Nanobody variants against an ArsR family transcriptional regulator

The target is an ArsR family transcriptional regulator from Alphaproteobacteria, possibly a single domain of it. The site combines helical surfaces, which carry exposed phenylalanines and an aspartate, with neighbouring loops that offer basic side chains and backbone hydrogen-bonding groups.

Target sequence: MSFEDFLAADARLTILKELARQSDGRLNETLLTTVLDTFGYKRSREWVRTQLRKLEELGAVTLMQAGTVLIASITRAGMDHVERRSLLEGVAKPSPEA

Starting nanobody (VHH) sequence: QVQLQESGGGLVQPGGSLRLSCAASGFTFGNGVMSWVRQAPGEGREWVSDIGTWGTLTFYADSVKGRFTIARDNVKNTLYLLMDSLKSDDTAVYYCARRGPSSYNPYDGFAHWGQGTQVTVSS

The predicted pose of the binder on its target:
């Protein structure tokens, strides 16, 4: 596992956990970029889009384009990962604490 | 104000074990990758290990892989380094560190550092 793979997997879990905290399960990419910055991931919006598209490929989120901004919505599969019911490859595992 | 304070260092014989601790305050500890970095006498700092924000992903330098275990307790705001099978080459000051926003490789991008704890491995 490369360092970039390590960071990406950690960031993907961070994204899912933040979406899961929202009452409607949704955040736009601009807000997600800011959220990741608070976790020490000061990365470009393009890098964040890369993580969102990977999460969509895994079935963990759905993406909708609103103008030039993506909106991410967590799916049941994404929630299952966060709650350790079914784990996704390429995303950091949630804490062992249930 | 971010503060990181290491403890648990000491003198140990080759093949021995130590557990280092790092108490963190002044920030949300659960936010971000935490690291151990070491500095041997007269040398530059050497990255040792990372642990992901959520405690489930780990990454190790080749020189310590299989001998050291990084762990974190986000309830107690504490980072750990469990060191087994210690060698004389492991003699160094060990620093707890938090990665900053520009961490594009394992060797740099650290934003905050502790004071360090001395580990000496001597026959």
């Amino acid at each position: 596992m490369s360092f970039e793979d390590f960071l990406a997997a950690d960031a993907r879990l961070t994204i899912l956990k933040e979406l899961a905290r929202q009452s409607d399960g949704r955040l736009n990419e601009t807000l997600l970029t800011t959220v990741l910055d608070t976790f020490g991931y000061k990365r470009s919006r393009e890098w964040v889009r890369t993580q969102l598209r990977k999460l969509e490929e895994l079935g963990a989120v759905t993406l909708m384009q609103a103008g030039t901004v993506l909106i991410a919505s967590i799916t049941r599969a994404g929630m299952d990962h966060v709650e350790r019911r079914s784990l996704l490859e390429g995303v950091a595992k949630p804490s062992p604490e249930a | 104000q971010v503060q990181l304070q290491e403890s648990g260092g000491g003198l140990v014989q080759p093949g021995g074990s130590l557990r280092l601790s790092c108490a963190a305050s002044g920030f949300t500890f659960g936010n971000g990758v935490m690291s151990w970095v070491r500095q041997a006498p007269g040398e530059g700092r050497e990255w040792v290990s990372d642990i992901g924000t959520w405690g489930t992903l780990t990454f190790y330098a080749d020189s310590v892989k299989g001998r050291f275990t990084i762990a974190r307790d986000n309830v107690k705001n504490t980072l750990y380094l469990l060191m087994d099978s210690l060698k004389s080459d492991d003699t160094a000051v060990y620093y707890c560190a938090r990665r900053g926003p520009s961490s594009y490789n394992p060797y740099d991008g650290f934003a905050h550092w502790g004071q360090g704890t001395q580990v000496t491995v001597s026959s």

None of these binders has been made or assayed; all structures and binding effects are predictions. Numbering is sequential along each chain and follows no antibody scheme. All mutations are in the binder, and each candidate is built on and compared with the baseline, the best design so far.

1. T56L+N105V is predicted to be severely damaging. In the baseline, CDR2 Thr56 hydrogen-bonds to the backbone of target Lys93 and rests against Lys93 and Ser95, while CDR3 Asn105 only grazes target Phe3. The candidate cannot be placed reliably. Leucine lacks threonine's hydroxyl, a plausible cause, although the mutations are not separated.

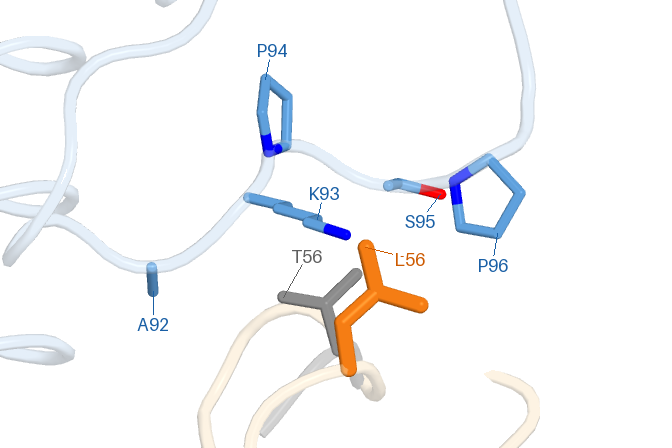
T56L overlaid on the baseline pose, with the old side chain gray, the new one orange and target residues Ala92 to Pro96 blue. These views use one predicted model apiece and draw its polar contacts as dashes; the description keeps to bonds found in a majority of the models.

2. With T56V+S103D, predicted binding is much weaker. Valine keeps the shape of binder Thr56 but cannot form a side-chain hydrogen bond. CDR3 Ser103 contacts target Phe3 and makes a backbone hydrogen bond to target Arg43, and a charge may sit poorly beside that ring. No dependable complex emerges to distinguish these explanations.

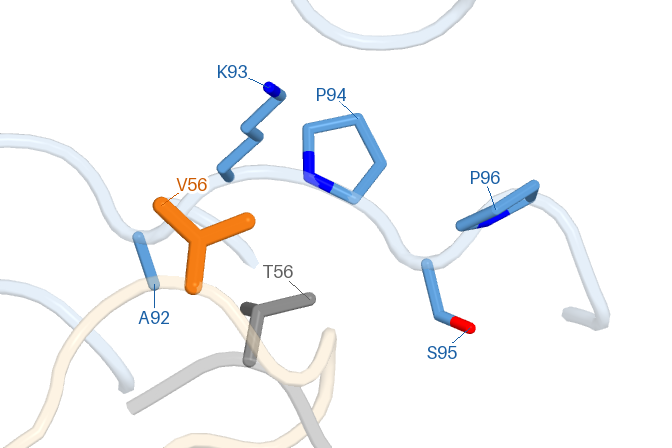
T56V beside the target loop from Ala92 to Pro96.

3. Predicted affinity rises with N31I+G100D. CDR1 Asn31 lies against target Phe39, whereas isoleucine finds no lasting partner; CDR3 position 100 skims target Gly40 before and after. Binder Ser102 gains contact with target Lys42, but binder Ser103 loses its interactions with target Phe3 and Arg43. These contacts do not explain the improvement. Both mutations enter the baseline.

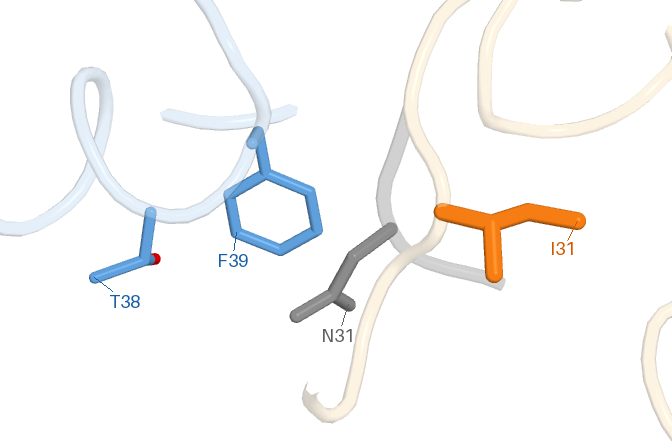
N31I near target Thr38 and Phe39.

4. R99M+P106Y sharply lowers predicted affinity. Arg99 and Pro106 of CDR3 both lean on target Phe3 in the baseline, and the candidate has no trustworthy binding geometry. Removing the guanidinium group or exchanging rigid proline for bulky tyrosine may disturb the fit around that ring.

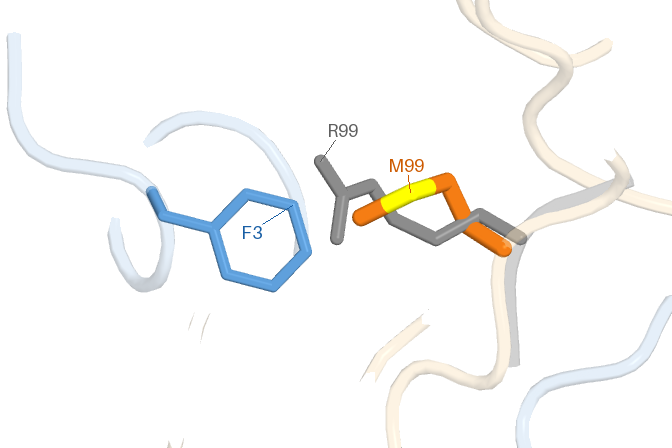
R99M beside target Phe3.

5. W54M+S102T is predicted to be highly damaging. CDR2 Trp54 covers target Leu13, Thr14, Lys17 and Phe39 and hydrogen-bonds to Thr14, while binder Ser102 meets target Lys42. Methionine lacks the broad indole and its donor group, and threonine adds a branch near the CDR3 backbone. With the candidate's placement uncertain, neither change can be singled out.

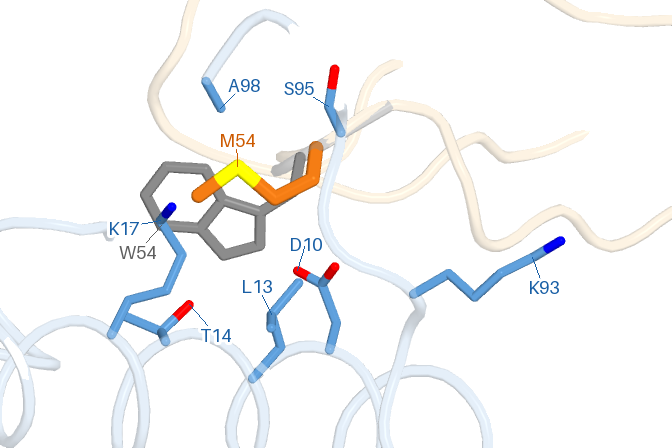
W54M among target residues including Leu13, Thr14 and Lys17.

6. For T53N+W54R, predicted binding is far weaker. CDR2 Thr53 hydrogen-bonds to target Asp10 through both backbone and side chain and touches target Phe39. Asparagine may disrupt that geometry, while arginine in place of binder Trp54 would bring positive charge near target Lys17. These remain inferences, as no reliable complex is obtained.

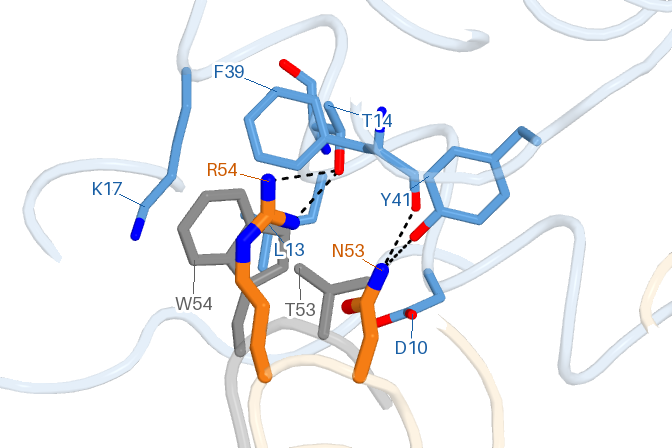
T53N+W54R with target Asp10, Leu13, Thr14, Lys17, Phe39 and Tyr41.

7. V33I+W54M is predicted to be tolerated, with essentially no change. Binder Met54 keeps target Leu13 and reaches Ser95 but gives up tryptophan's other contacts. In CDR1, Ile33 retains valine's contact with target Phe6 and adds Asp10 and Tyr41. Binder Leu57 loses target Asp10, and binder Asp100 replaces Ser102 against target Lys42. The larger isoleucine may offset the missing indole, or S102T may account for the damage in candidate 5. The baseline is retained.

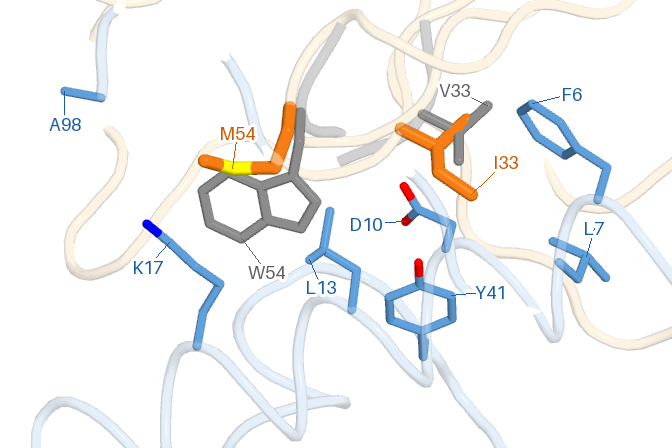
V33I+W54M with target residues including Phe6, Asp10, Leu13 and Tyr41.

8. Predicted affinity falls steeply with G52I+T58K. In the baseline CDR2, Gly52 lies at the edge of contact with target Phe6 and Asp10, and Thr58 just reaches Phe6. The candidate adopts no well-defined position. Isoleucine may need room that is unavailable around the glycine, though the new lysine could also contribute.

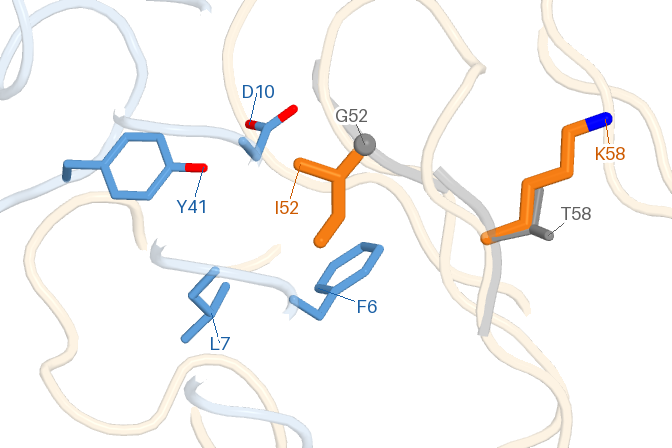
G52I+T58K overlaid on the baseline pose, near target Phe6, Leu7, Asp10 and Tyr41.

9. G30V+N105Y leaves predicted binding about the same. CDR1 Gly30 brushes target Thr38 and Phe39, and valine brushes only Phe39. Binder Tyr105 loses asparagine's marginal contact with target Phe3, while binder Phe59 picks up target Met1. Both mutated positions appear peripheral, and neither mutation is kept.

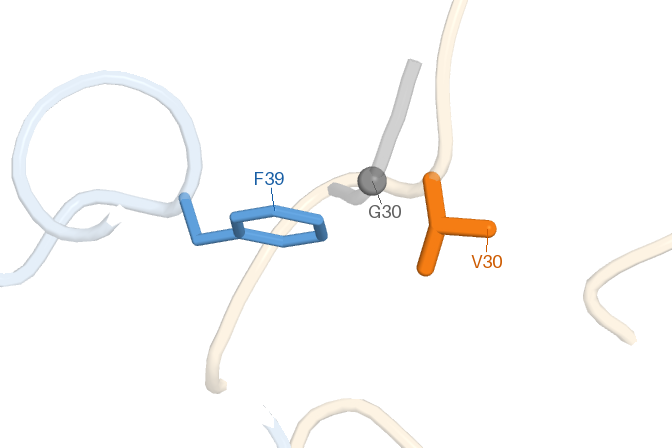
G30V beside target Phe39.

10. R99E+P106A is predicted to be strongly damaging. Both original CDR3 residues sit against target Phe3, and the candidate yields no credible bound arrangement. Glutamate reverses the charge and offers less aliphatic surface to the ring, while alanine relaxes proline's backbone constraint. Either could unsettle the loop.

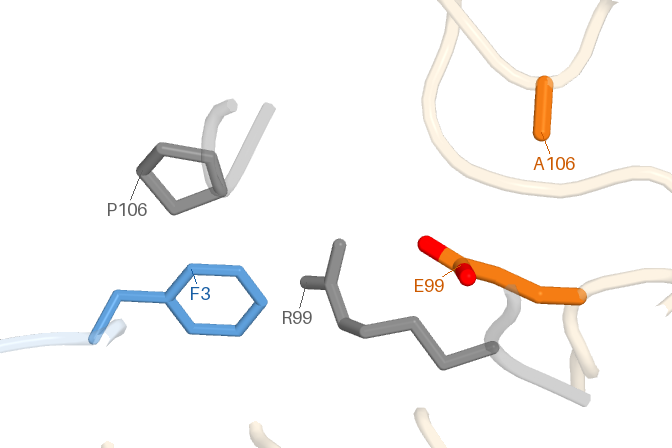
R99E+P106A overlaid on the baseline pose, next to target Phe3.

11. G32L+T53Y gives much weaker predicted binding. CDR1 Gly32 lightly touches target Phe39, which binder Thr53 also contacts while hydrogen-bonding to target Asp10. Both replacements are considerably larger and may crowd this region, but the modelled complex is too uncertain to show how.

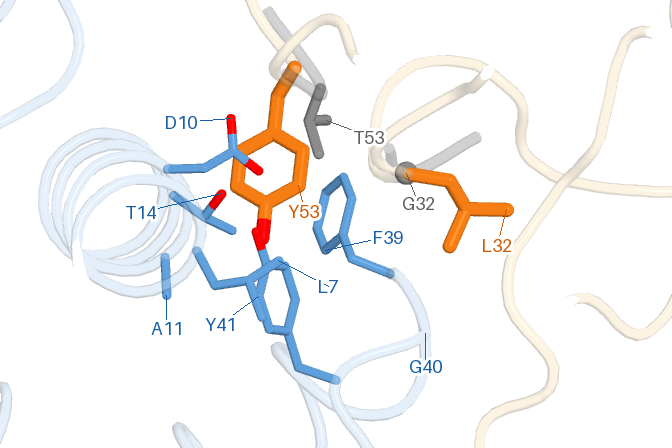
G32L+T53Y overlaid on the baseline pose, with target residues including Asp10, Phe39 and Tyr41.

12. Predicted affinity falls with R99L+Y104S. Binder Leu99 preserves contact with target Phe3, and binder Phe59 gains target Met1. CDR3 Tyr104 lies along target Arg43 and hydrogen-bonds to it, whereas serine merely grazes Phe3. The cost could come from that loss or from removing the binder's arginine.

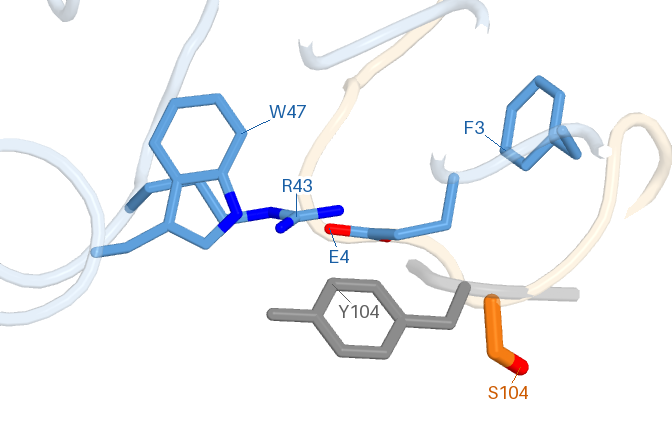
Y104S with target Phe3, Glu4, Arg43 and Trp47.

13. R99F+N105S is predicted to be damaging. Binder Arg99 contacts target Phe3 and Asn105 scarcely does; the candidate's own contacts cannot be assigned with confidence. Because position 105 accepts tyrosine in candidate 9, replacement of the arginine is the likelier cause, even though phenylalanine could in principle pair with the target ring.

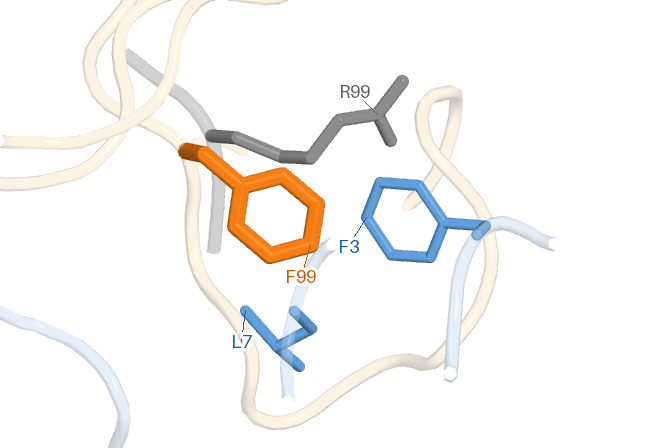
R99F near target Phe3 and Leu7.

14. With P101L+S102G, predicted binding is stronger. CDR3 Leu101 keeps proline's contacts with target Leu7, Gly40 and Tyr41 and its backbone hydrogen bond to Arg43. It adds a main-chain hydrogen bond with target Gly40, plausibly through the amide hydrogen that proline lacks. Binder Gly102 has less contact with target Lys42 than serine does but may help the loop settle, and binder Phe59 gains target Ser2. Both mutations are carried forward, their separate contributions unknown.

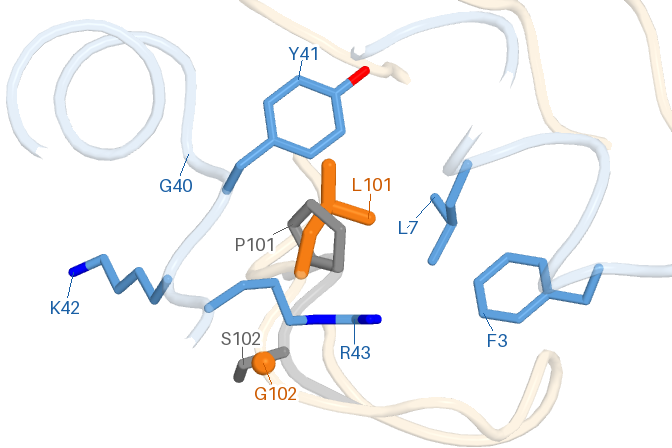
P101L+S102G with target Phe3, Leu7 and Gly40 to Arg43.

15. R99N+G102H causes a large fall in predicted affinity. The shorter binder Asn99 no longer holds target Phe3, and binder Asp50 loses target Phe6. Binder His102 and Asp100 now meet target Lys42, and binder Thr53 gains a hydrogen bond to target Tyr41. These additions apparently cannot offset poorer coverage of the phenylalanines or the loss of glycine's flexibility.

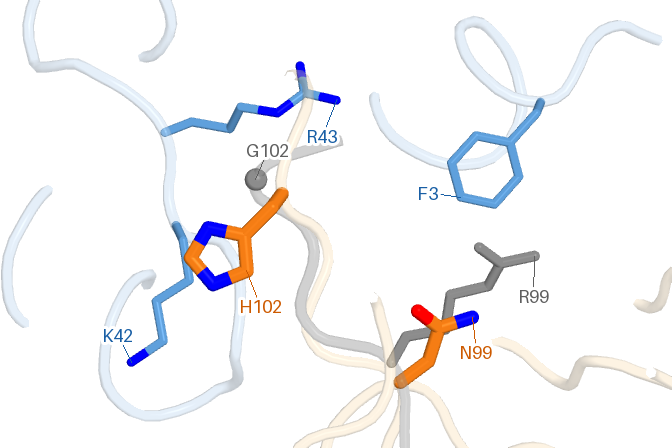
R99N+G102H with target Phe3, Lys42 and Arg43.

16. F59S+Y104K is predicted to be advantageous. CDR2 Phe59 spans target Met1, Ser2, Phe3 and Phe6, of which serine keeps only Phe6. Binder Tyr104 contacts target Glu4 and hydrogen-bonds to Arg43, whereas lysine only skims them. Binder Thr53 gains a hydrogen bond to target Tyr41, and binder Arg98 loses one to the backbone of target Thr38. Lysine may complement the charge of Glu4, but the mostly reduced contacts do not readily explain the result. Both mutations are kept.

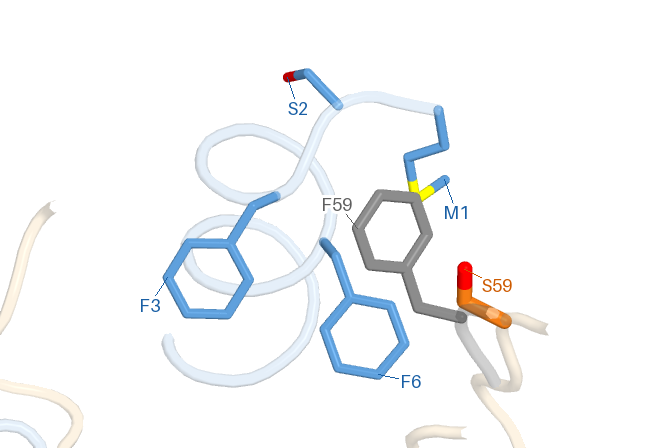
F59S with target Met1, Ser2, Phe3 and Phe6.

Candidate 16 is the best design overall, carrying N31I+F59S+G100D+P101L+S102G+Y104K. Its interface is modelled with confidence, and its predicted binding is much stronger than that of the starting nanobody.

Final sequence: QVQLQESGGGLVQPGGSLRLSCAASGFTFGIGVMSWVRQAPGEGREWVSDIGTWGTLTSYADSVKGRFTIARDNVKNTLYLLMDSLKSDDTAVYYCARRDLGSKNPYDGFAHWGQGTQVTVSS

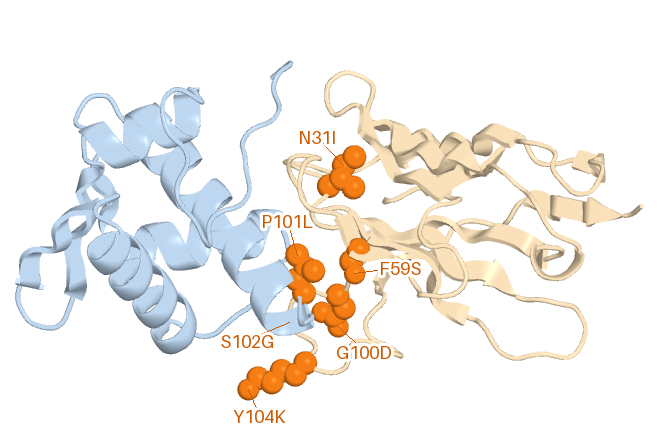
The final complex, with the target pale blue, the binder pale orange and side chains that differ from the start as orange spheres.

The predictions favor a binder whose CDR2 combines compact polar residues with hydrophobic cover: Thr53 for target Asp10 and Tyr41, Thr56 for the target Lys93 backbone, and Leu57 over target Phe6 and Ala9. Binder Trp54 suits the patch around target Leu13 and Thr14, with methionine tolerated only in the candidate that also has Ile33. In CDR3, they favor Arg99 and Pro106 against target Phe3, and Leu101 with Gly102 pairing main chain to main chain with target Gly40 and Tyr41. Binder positions 59 and 104 need not be aromatic, since serine and lysine together do better, and positions 30 and 105 have some latitude.

The predictions disfavor replacing binder Arg99 or Pro106, removing the hydroxyl at position 56, placing arginine at 54, and adding bulk at 32, 52 or 53. Each of these cautions rests on paired mutations, and the most consistent concerns Arg99: every candidate that replaces it has weaker predicted binding.